An isoleucine, its greasy side chain set in a stretch of charged and polar residues, stands on a strand of the target, a DUF4352 domain-containing protein from Crossiella. The binder is a nanobody, numbered sequentially along its chain, whose variable loops are CDR1, CDR2 and CDR3. All structures and binding changes described here are computed, not measured.

Target sequence: MKRAAFATAVCGLTLGATGCLPALPEQHGASGQYTASVPRTAQFGQRYSWADGVSVEFSRPTTLSSPLIGPGRRGVQLTMTVSNGGSAPLRLPMTKLDGTFSERGTGRIVDAEPLVDKVGKIGISPDAPELPAGRSVHWQIGFSVSDQAGTLLVAASPEQGTKYQDVTFAGEV

Starting nanobody: QVQLQESGGGLVQAGGSLRLSCAASGSSIGGGIAGWYRQAPGKQREFVAISFGGIAFYAGSVKGRFTISRDNAKNTVYLQMNSLEPEDTAVYYCNVLKDKKQYWGQGTQVTVSA

Predicted starting complex, target first:
């Protein structure tokens, strides 16, 4: 027995000279009776909530420098915030993050390769403890993308293979 | 597997309007990026517009004149092109990116005469 998830988040304009989107309303997943006509999508800076109150948000991307970035590529970094408004713990090492990058000029698709840097604390620790109900966590998430302007897409779930079906977050980088 | 079919191209006088349609079959395009690219003879394919969720991005050369929209129930993407200029002459391609797979239509010719 589930019901309406009522959380509205307003994401403000990020600091910087780049074109920032205006404040965005929170996106909500339909409870239980979901039709195919309502895709699970959000923009960077916008919080997505599942019916039970678990939510995920990604910050707007910033530049990430790393020696792990190969030629013709560049790094981007986002803060992922997972908030557990549900009733059961979340197993954070089961987080799904799957990146794709679409080059704006040509439409060419490249993988958005995960960057993990233990010293710089980029990436979700495989030893992360469960996230108890009522708590939140912030992760620094890195991707390597092409050196062209384009759109980053991140398919994400706070606990892969469970009721938290993937949501695709996207934005310019 | 997604298959895309563009329609609505043709010959139009400068200042005129056309509406392109891209019908998808095989799978829903919801949750993906849908968009339009164009290629004039002898040039590289260039970005025109994309739609993801409820937002759209446009090339600077078409902003304010072109509008992308989508109808997920009809599995169709549209490009409304107003105030057409001869420089808009090109083959227009529909593109969908979903589940790490990219699909292209075969293109529809738009020709804008002076």
């Amino acid at each position: 027995m589930k019901r309406a998830a009522f959380a509205t988040a307003v994401c403000g304009l990020t600091l910087g000279a780049t074109g920032c989107l205006p404040a965005l309303p929170e996106q909500h997943g339909a409870s239980g009776q979901y039709t195919a006509s309502v895709p699970r999508t959000a923009q960077f800076g916008q919080r997505y909530s599942w019916a039970d109150g678990v939510s995920v948000e990604f910050s707007r991307p910033t530049t990430l420098s790393s020696p792990l970035i190969g030629p013709g590529r560049r790094g981007v970094q986002l803060t992922m915030t997972v908030s557990n408004g549900g009733s059961a713990p979340l197993r954070l090492p089961m987080t799904k993050l799957d990146g794709t990058f679409s080059e704006r000029g040509t439409g060419r698709i490249v993988d958005a390769e995960p960057l993990v840097d233990k010293v710089g604390k980029i990436g979700i620790s495989p030893d992360a403890p469960e996230l108890p109900a009522g708590r939140s966590v912030h992760w620094q998430i890195g991707f390597s993308v092409s050196d062209q302007a384009g759109t980053l897409l991140v398919a994400a779930s706070p606990e892969q293979g469970t009721k938290y079906q993937d949501v695709t977050f996207a934005g310019e980088v | 597997q997604v298959q895309l079919q563009e329609s609505g191209g043709g010959l139009v006088q400068a200042g005129g309007s056309l509406r392109l349609s891209c019908a998808a079959s095989g799978s829903s395009i919801g949750g993906g990026i849908a968009g339009w690219y164009r290629q004039a003879p002898g040039k590289q394919r260039e970005f025109v517009a994309i739609s993801f969720g409820g937002i759209a991005f446009y090339a600077g050369s078409v902003k304010g004149r072109f509008t992308i929209s989508r109808d997920n129930a009809k599995n169709t993407v549209y490009l409304q092109m107003n105030s057409l200029e001869p420089e808009d002459t090109a083959v227009y391609y529909c593109n969908v990116l979903k589940d790490k797979k990219q699909y292209w239509g075969q293109g529809t010719q738009v020709t804008v005469s002076a």

Each round is built on and compared with the best design so far, called the current lead.

Problem: Round 1 changes the nanobody's phenylalanine 52 to valine and isoleucine 55 to valine in CDR2, and lysine 100 to arginine in CDR3. What is the predicted effect?

Solution: These substitutions are expected to reduce affinity. Neither the starting design nor the variant has a reliable position on the target, so contacts cannot explain the loss.

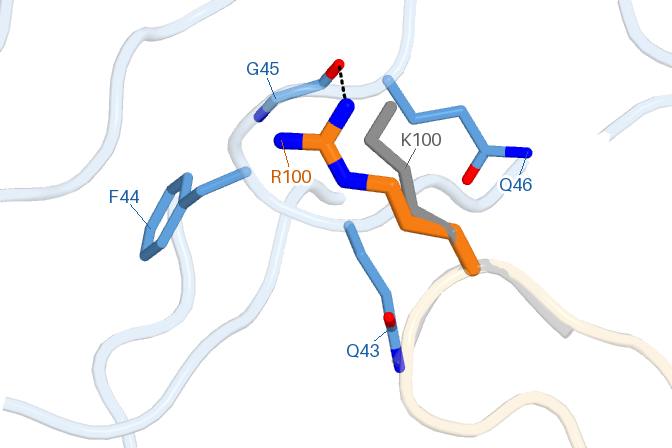
Lysine 100 to arginine, with the old side chain overlaid in gray, the new one in orange, and target Gln43, Phe44 and Gln46 in blue. Here and below, any dashes link polar atoms that lie close in one sampled model; the description keeps to bonds found in a majority of the models.

Problem: What happens in round 2, which takes glycine 31 to asparagine in CDR1 and phenylalanine 57 to leucine in CDR2?

Solution: Affinity is expected to fall. The binding arrangement remains uncertain, leaving the cause unknown.

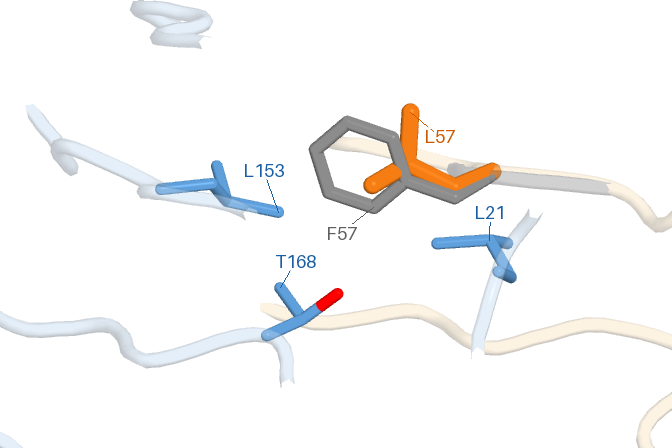
Phenylalanine 57 to leucine, overlaid near target Leu21, Leu153 and Thr168.

Problem: Round 3 alters every CDR, with glycine 30 to valine, phenylalanine 52 to tyrosine and leucine 97 to isoleucine. How does it compare?

Solution: The combination is expected to reduce affinity. It adds branching near the backbone and a ring hydroxyl, but there is no dependable complex in which to judge them.

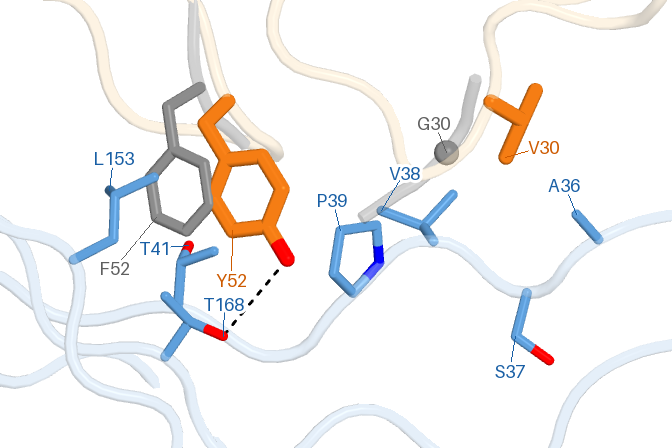
Phenylalanine 52 to tyrosine and glycine 30 to valine, with target Ser37, Pro39, Thr41 and Leu153.

Problem: Round 4 pairs phenylalanine 52 to tyrosine with leucine 97 to tryptophan. Which way does the prediction move?

Solution: Reduced affinity is expected, again without trustworthy contacts to say why. The starting design remains the current lead.

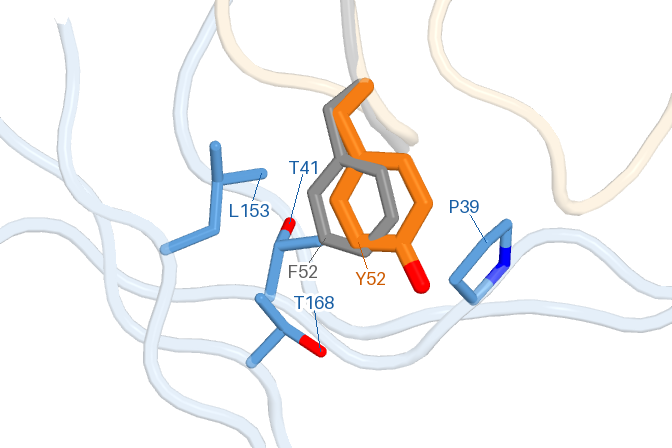
Phenylalanine 52 to tyrosine, overlaid near target Pro39, Thr41, Leu153 and Thr168.

Problem: Round 5 changes neighbors in CDR2, glycine 54 to aspartate and isoleucine 55 to leucine. What follows?

Solution: The pair is expected to enhance affinity, and both substitutions enter the current lead. The nanobody now takes a well-defined position, with its Leu55 against target Gln43 and its Asp54 just grazing target Gln27. Leucine branches farther from the backbone than isoleucine and may fit better along the glutamine, while replacing glycine may steady the loop. Either change could be responsible.

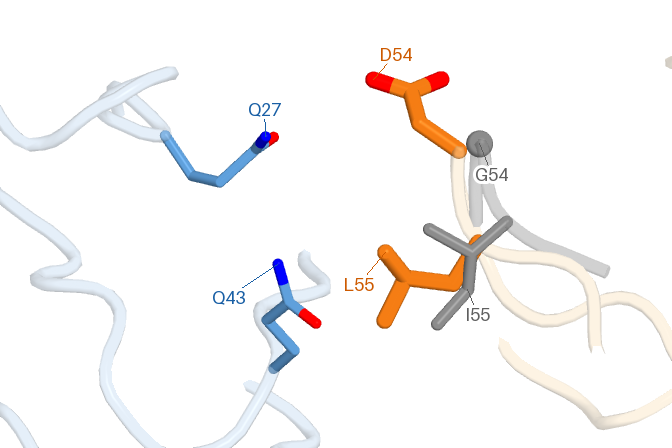
Isoleucine 55 to leucine and glycine 54 to aspartate, with target Gln27 and Gln43.

Problem: How does the design respond to round 6, leucine 55 to asparagine and leucine 97 to glutamate?

Solution: A large reduction in affinity is expected. In the current lead, Leu55 rests on target Gln43 and Leu97 on target Ile109, the strand isoleucine, whereas the variant cannot be placed reliably. Polar groups are costly to strip of water, and a charge facing isoleucine is probably a poor match.

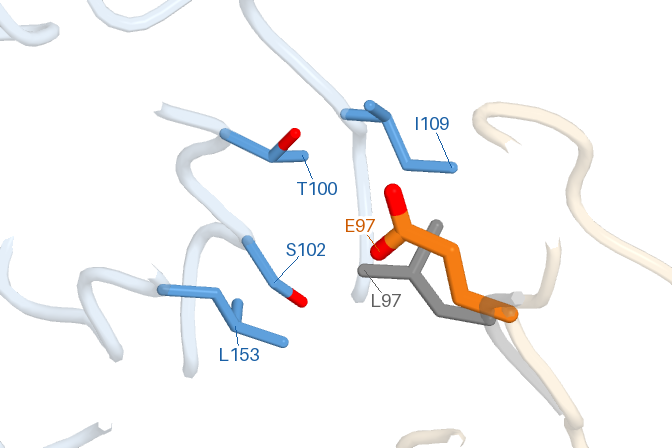
Leucine 97 to glutamate, superimposed beside target Thr100, Ser102, Ile109 and Leu153.

Problem: Round 7 takes phenylalanine 52 to histidine and leucine 55 to tyrosine. What comes of these CDR2 changes?

Solution: They are expected to reduce affinity sharply. The current lead's Phe52 covers target Thr41, Thr168 and Ala170, whose methyl groups suit a nonpolar ring. Histidine is smaller and more polar, and tyrosine may be too bulky beside target Gln43, although the variant's placement is too uncertain to confirm either idea.

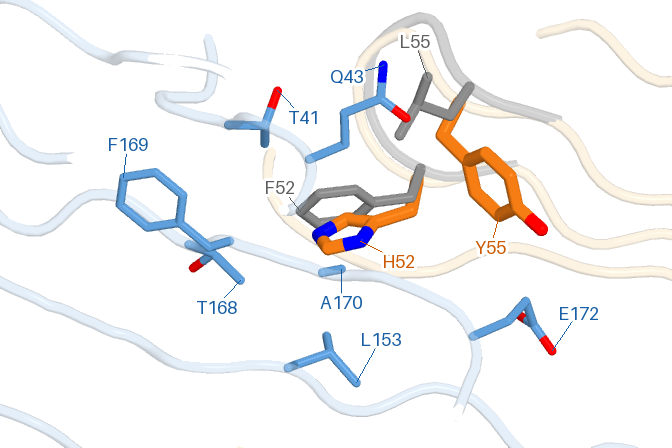
Leucine 55 to tyrosine and phenylalanine 52 to histidine, superimposed near target Thr41, Gln43, Thr168 and Ala170.

Problem: In round 8, phenylalanine 52 to histidine comes with phenylalanine 57 to arginine. What is the result?

Solution: Affinity is expected to drop steeply, and no clear binding arrangement survives. Besides altering the ring over the target's threonines, the variant removes the ring that lies against target Glu172. Arginine could in principle pair with that glutamate, but a nearby opposite charge does not guarantee a salt bridge.

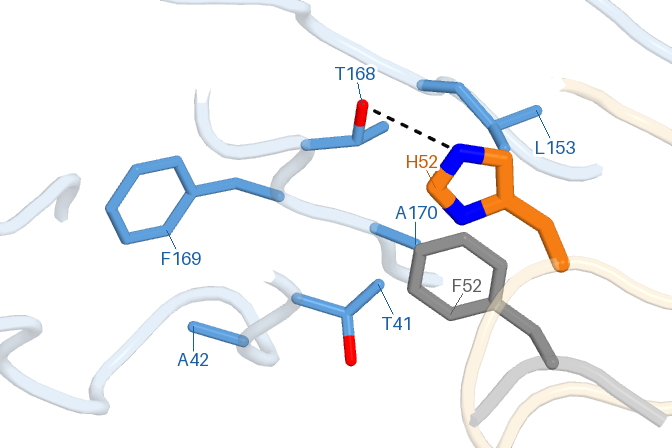
Phenylalanine 52 to histidine, with target Thr41, Leu153, Thr168 and Ala170.

Problem: Round 9 combines glycine 31 to aspartate, glycine 53 to leucine and leucine 97 to serine. How does it fare?

Solution: This set is expected to reduce affinity. Both glycines lightly brush the target around Thr41, so larger residues may crowd that spot, and serine offers target Ile109 much less nonpolar surface than leucine. With the variant's position unresolved, these remain inferences.

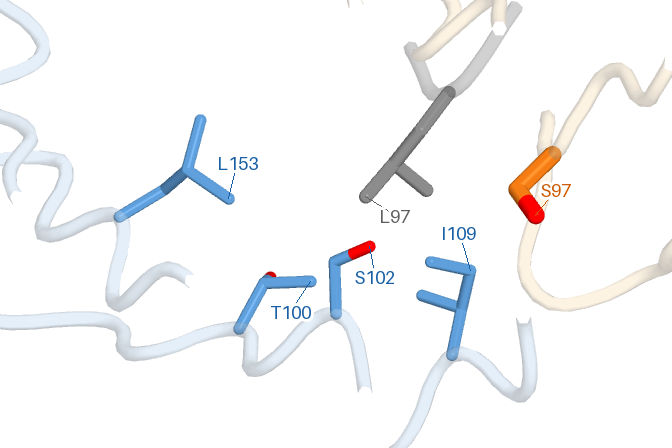
Leucine 97 to serine, with target Thr100, Ser102, Ile109 and Leu153.

Problem: Round 10 changes phenylalanine 52 to serine, glycine 53 to glutamine and leucine 55 to threonine. What does this version of CDR2 do?

Solution: It is expected to reduce affinity greatly. The variant has no settled position, plausibly because the more polar loop lacks the carbon surface that covers target Thr41, Gln43, Thr168 and Ala170. The round 5 design is still the current lead.

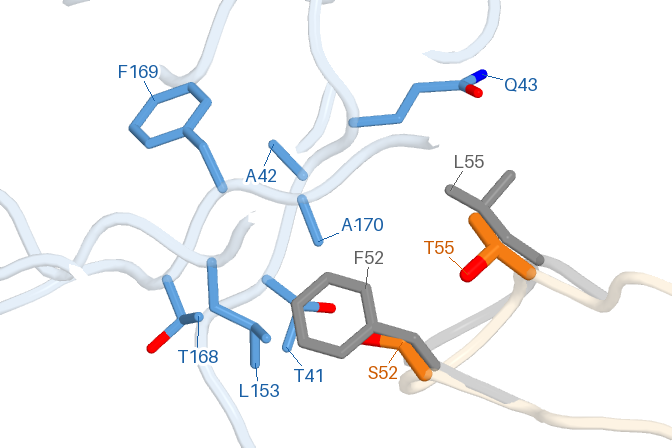
Phenylalanine 52 to serine and leucine 55 to threonine, superimposed near target Thr41, Gln43, Thr168 and Ala170.

Problem: Round 11 takes leucine 97 to tyrosine and aspartate 99 to asparagine, both in CDR3. What is predicted?

Solution: The pair is expected to enhance affinity greatly and joins the current lead. Binder Tyr97 keeps the contact with target Ile109 and also reaches target Thr100, while position 99 makes no lasting contact before or after.

The nanobody also shifts. Its Ile33 moves from target Thr151 to Ile109, its Phe52 trades target Ala170 for Pro39 and Leu153, and its Tyr37 leaves target Thr106. Better coverage of nonpolar residues is a plausible explanation, though removing the charge at position 99 may contribute.

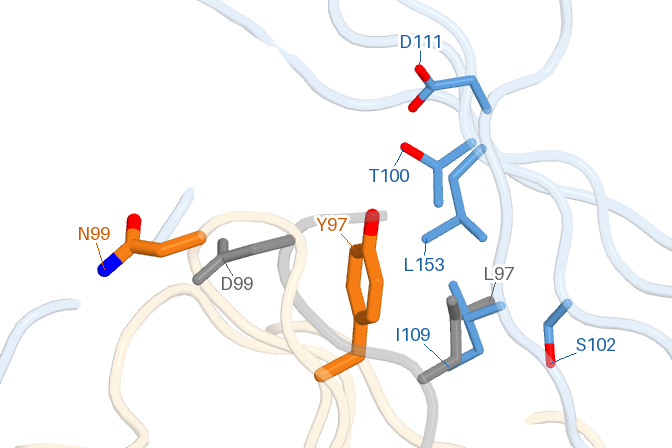
Leucine 97 to tyrosine and aspartate 99 to asparagine, with target Thr100, Ile109 and Asp111.

Problem: What follows from round 12, phenylalanine 52 to leucine and tyrosine 97 to phenylalanine?

Solution: Much lower affinity is expected, and the complex becomes uncertain. Leucine may be unable to span target Pro39, Thr41, Leu153 and Thr168 as the flat ring does, and the tyrosine hydroxyl may matter near target Thr100 and Ile109. No hydrogen bond is seen for that hydroxyl, however, and the two effects cannot be separated.

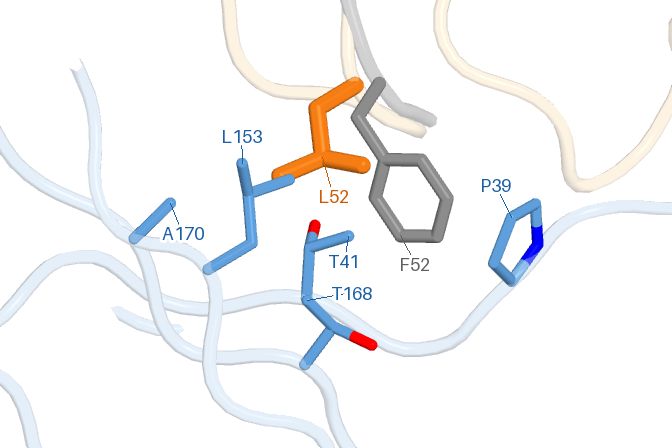
Phenylalanine 52 to leucine, superimposed beside target Pro39, Thr41, Leu153 and Thr168.

Problem: Round 13 changes glycine 53 to phenylalanine and tyrosine 97 to glycine. What is the net effect?

Solution: The exchange is expected to reduce affinity severely. Binder Phe53 presses against target Pro39 and Thr41, which glycine only skims, but neighboring Phe52 loses its contact with that proline. Binder Gly97 hardly reaches target Ile109, and binder Gln102 swaps its hydrogen bonds to the target backbone at Gly107 and Ile109 for bonding at Arg108. Added packing in CDR2 apparently cannot offset the disturbance in CDR3.

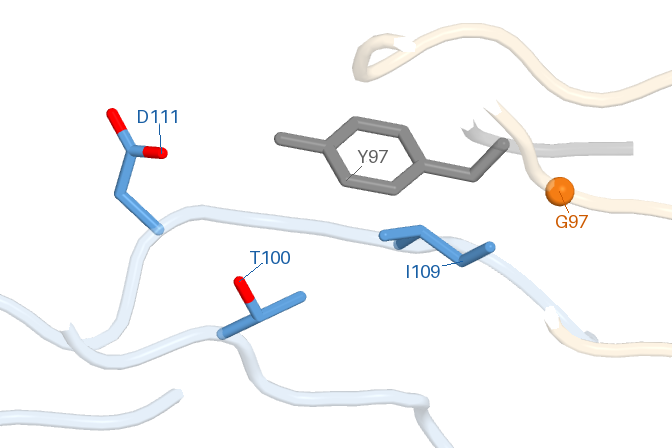
Tyrosine 97 to glycine, with target Thr100, Ile109 and Asp111.

Problem: Round 14 brings glycine 30 to leucine in CDR1, tyrosine 58 to histidine in CDR2 and asparagine 95 to leucine in CDR3. How does it compare?

Solution: Enhanced affinity is expected, and all three substitutions pass into the current lead. Where glycine merely grazes target Ser37, binder Leu30 lies along the target loop of Ala36, Ser37 and Val38. Binder Leu95 keeps a faint contact with target Gly107 and adds another with Ile109, while binder His58 gives up the tyrosine's marginal contact with target Glu172. In the nanobody framework, Tyr37 gains hydrogen bonds to the backbone of target Glu103 and Arg104. The benefit may come from engaging both target loops.

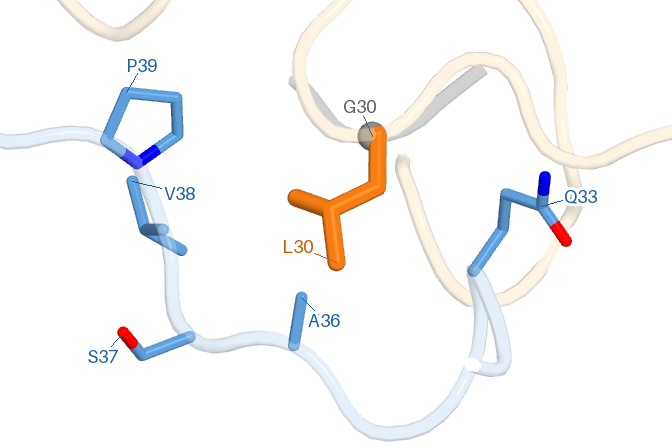
Glycine 30 to leucine, with target Ala36, Ser37, Val38 and Pro39.

Problem: Round 15 takes leucine 30 to glycine and leucine 95 to asparagine, keeping binder His58. What happens?

Solution: This reversal is expected to reduce affinity. Binder Gly30 only brushes target Ser37 and Pro39, and binder Asn95 just reaches target Ile109. The nanobody shifts, bringing its Ile50 onto target Thr151 but breaking the hydrogen bonds from its Tyr37. At least one of the leucines therefore seems to matter, and both stay.

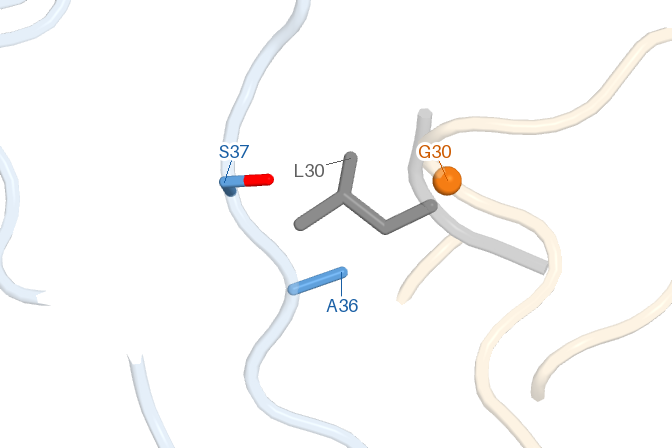
Leucine 30 to glycine, overlaid near target Ala36 and Ser37.

Problem: Round 16 changes isoleucine 50 to tyrosine in CDR2, with tyrosine 97 to tryptophan and lysine 98 to histidine in CDR3. Which way does the prediction go?

Solution: Affinity is expected to fall by a wide margin. Binder Tyr50 packs against target Thr151, binder Trp97 meets target Thr100 as well as Ile109, and position 98 still has no steady partner. Binder Tyr37 also gains contacts with target Thr106 and Gly107. However, binder Leu55 loses target Ala170, and binder Phe57 loses target Gly171 and Glu172. The larger rings may gain local contact at the price of lifting CDR2 off that strand.

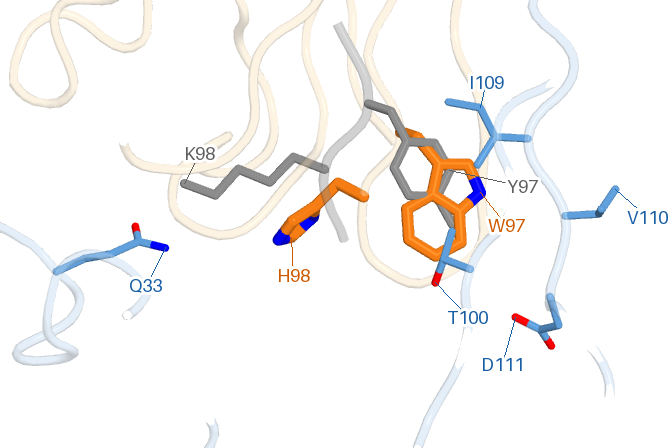
Tyrosine 97 to tryptophan and lysine 98 to histidine, with target Thr100, Ile109 and Asp111.

The best design overall is that of round 14, which is expected to bind far more strongly than the start. It carries the new residues Leu30, Asp54, Leu55, His58, Leu95, Tyr97 and Asn99.

Final nanobody: QVQLQESGGGLVQAGGSLRLSCAASGSSILGGIAGWYRQAPGKQREFVAISFGDLAFHAGSVKGRFTISRDNAKNTVYLQMNSLEPEDTAVYYCLVYKNKKQYWGQGTQVTVSA

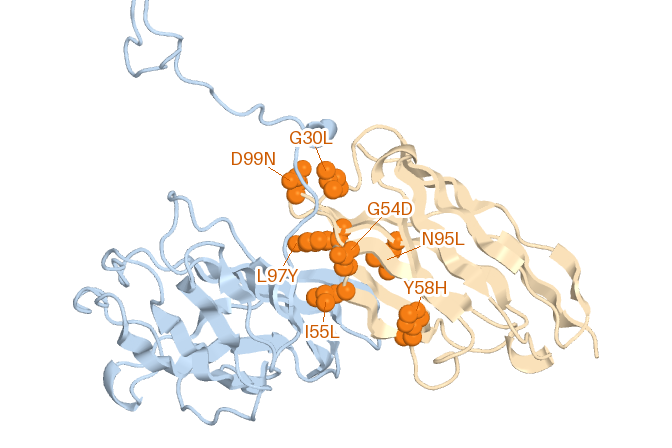
The final complex, with the target pale blue, the binder pale orange and the side chains that differ from the start as orange spheres.

Against this target, the predictions favor nonpolar and aromatic side chains spread across the strands. Target Ile109 is covered by binder Ile33, Tyr97 and Gln102. In CDR2, the preference is for phenylalanine at 52 over target Pro39, Thr41, Leu153 and Thr168, leucine at 55 against target Thr41, Ala42 and Ala170, and phenylalanine at 57 over target Thr151 and Ala170 through Glu172. A leucine at 30 extends this surface to the target loop around Ser37.

Polar contacts complete the modelled interface. Binder Tyr37 and Gln102 form hydrogen bonds to the target backbone, and binder Lys100 makes a salt bridge with target Asp111. Alongside them, framework Phe47 and Trp104 rest on target Arg104 and Gly107, respectively.

The predictions disfavor designs that replace binder Phe52 or Phe57, put polar residues at 55, enlarge Gly53, or make position 97 small or charged. Size alone is not enough at 97, since phenylalanine and tryptophan appear there only in losing designs. Because every round combines substitutions, these preferences are tentative for any single position, but together they favor a tyrosine at 97 and extra packing only where it leaves the neighboring loops seated.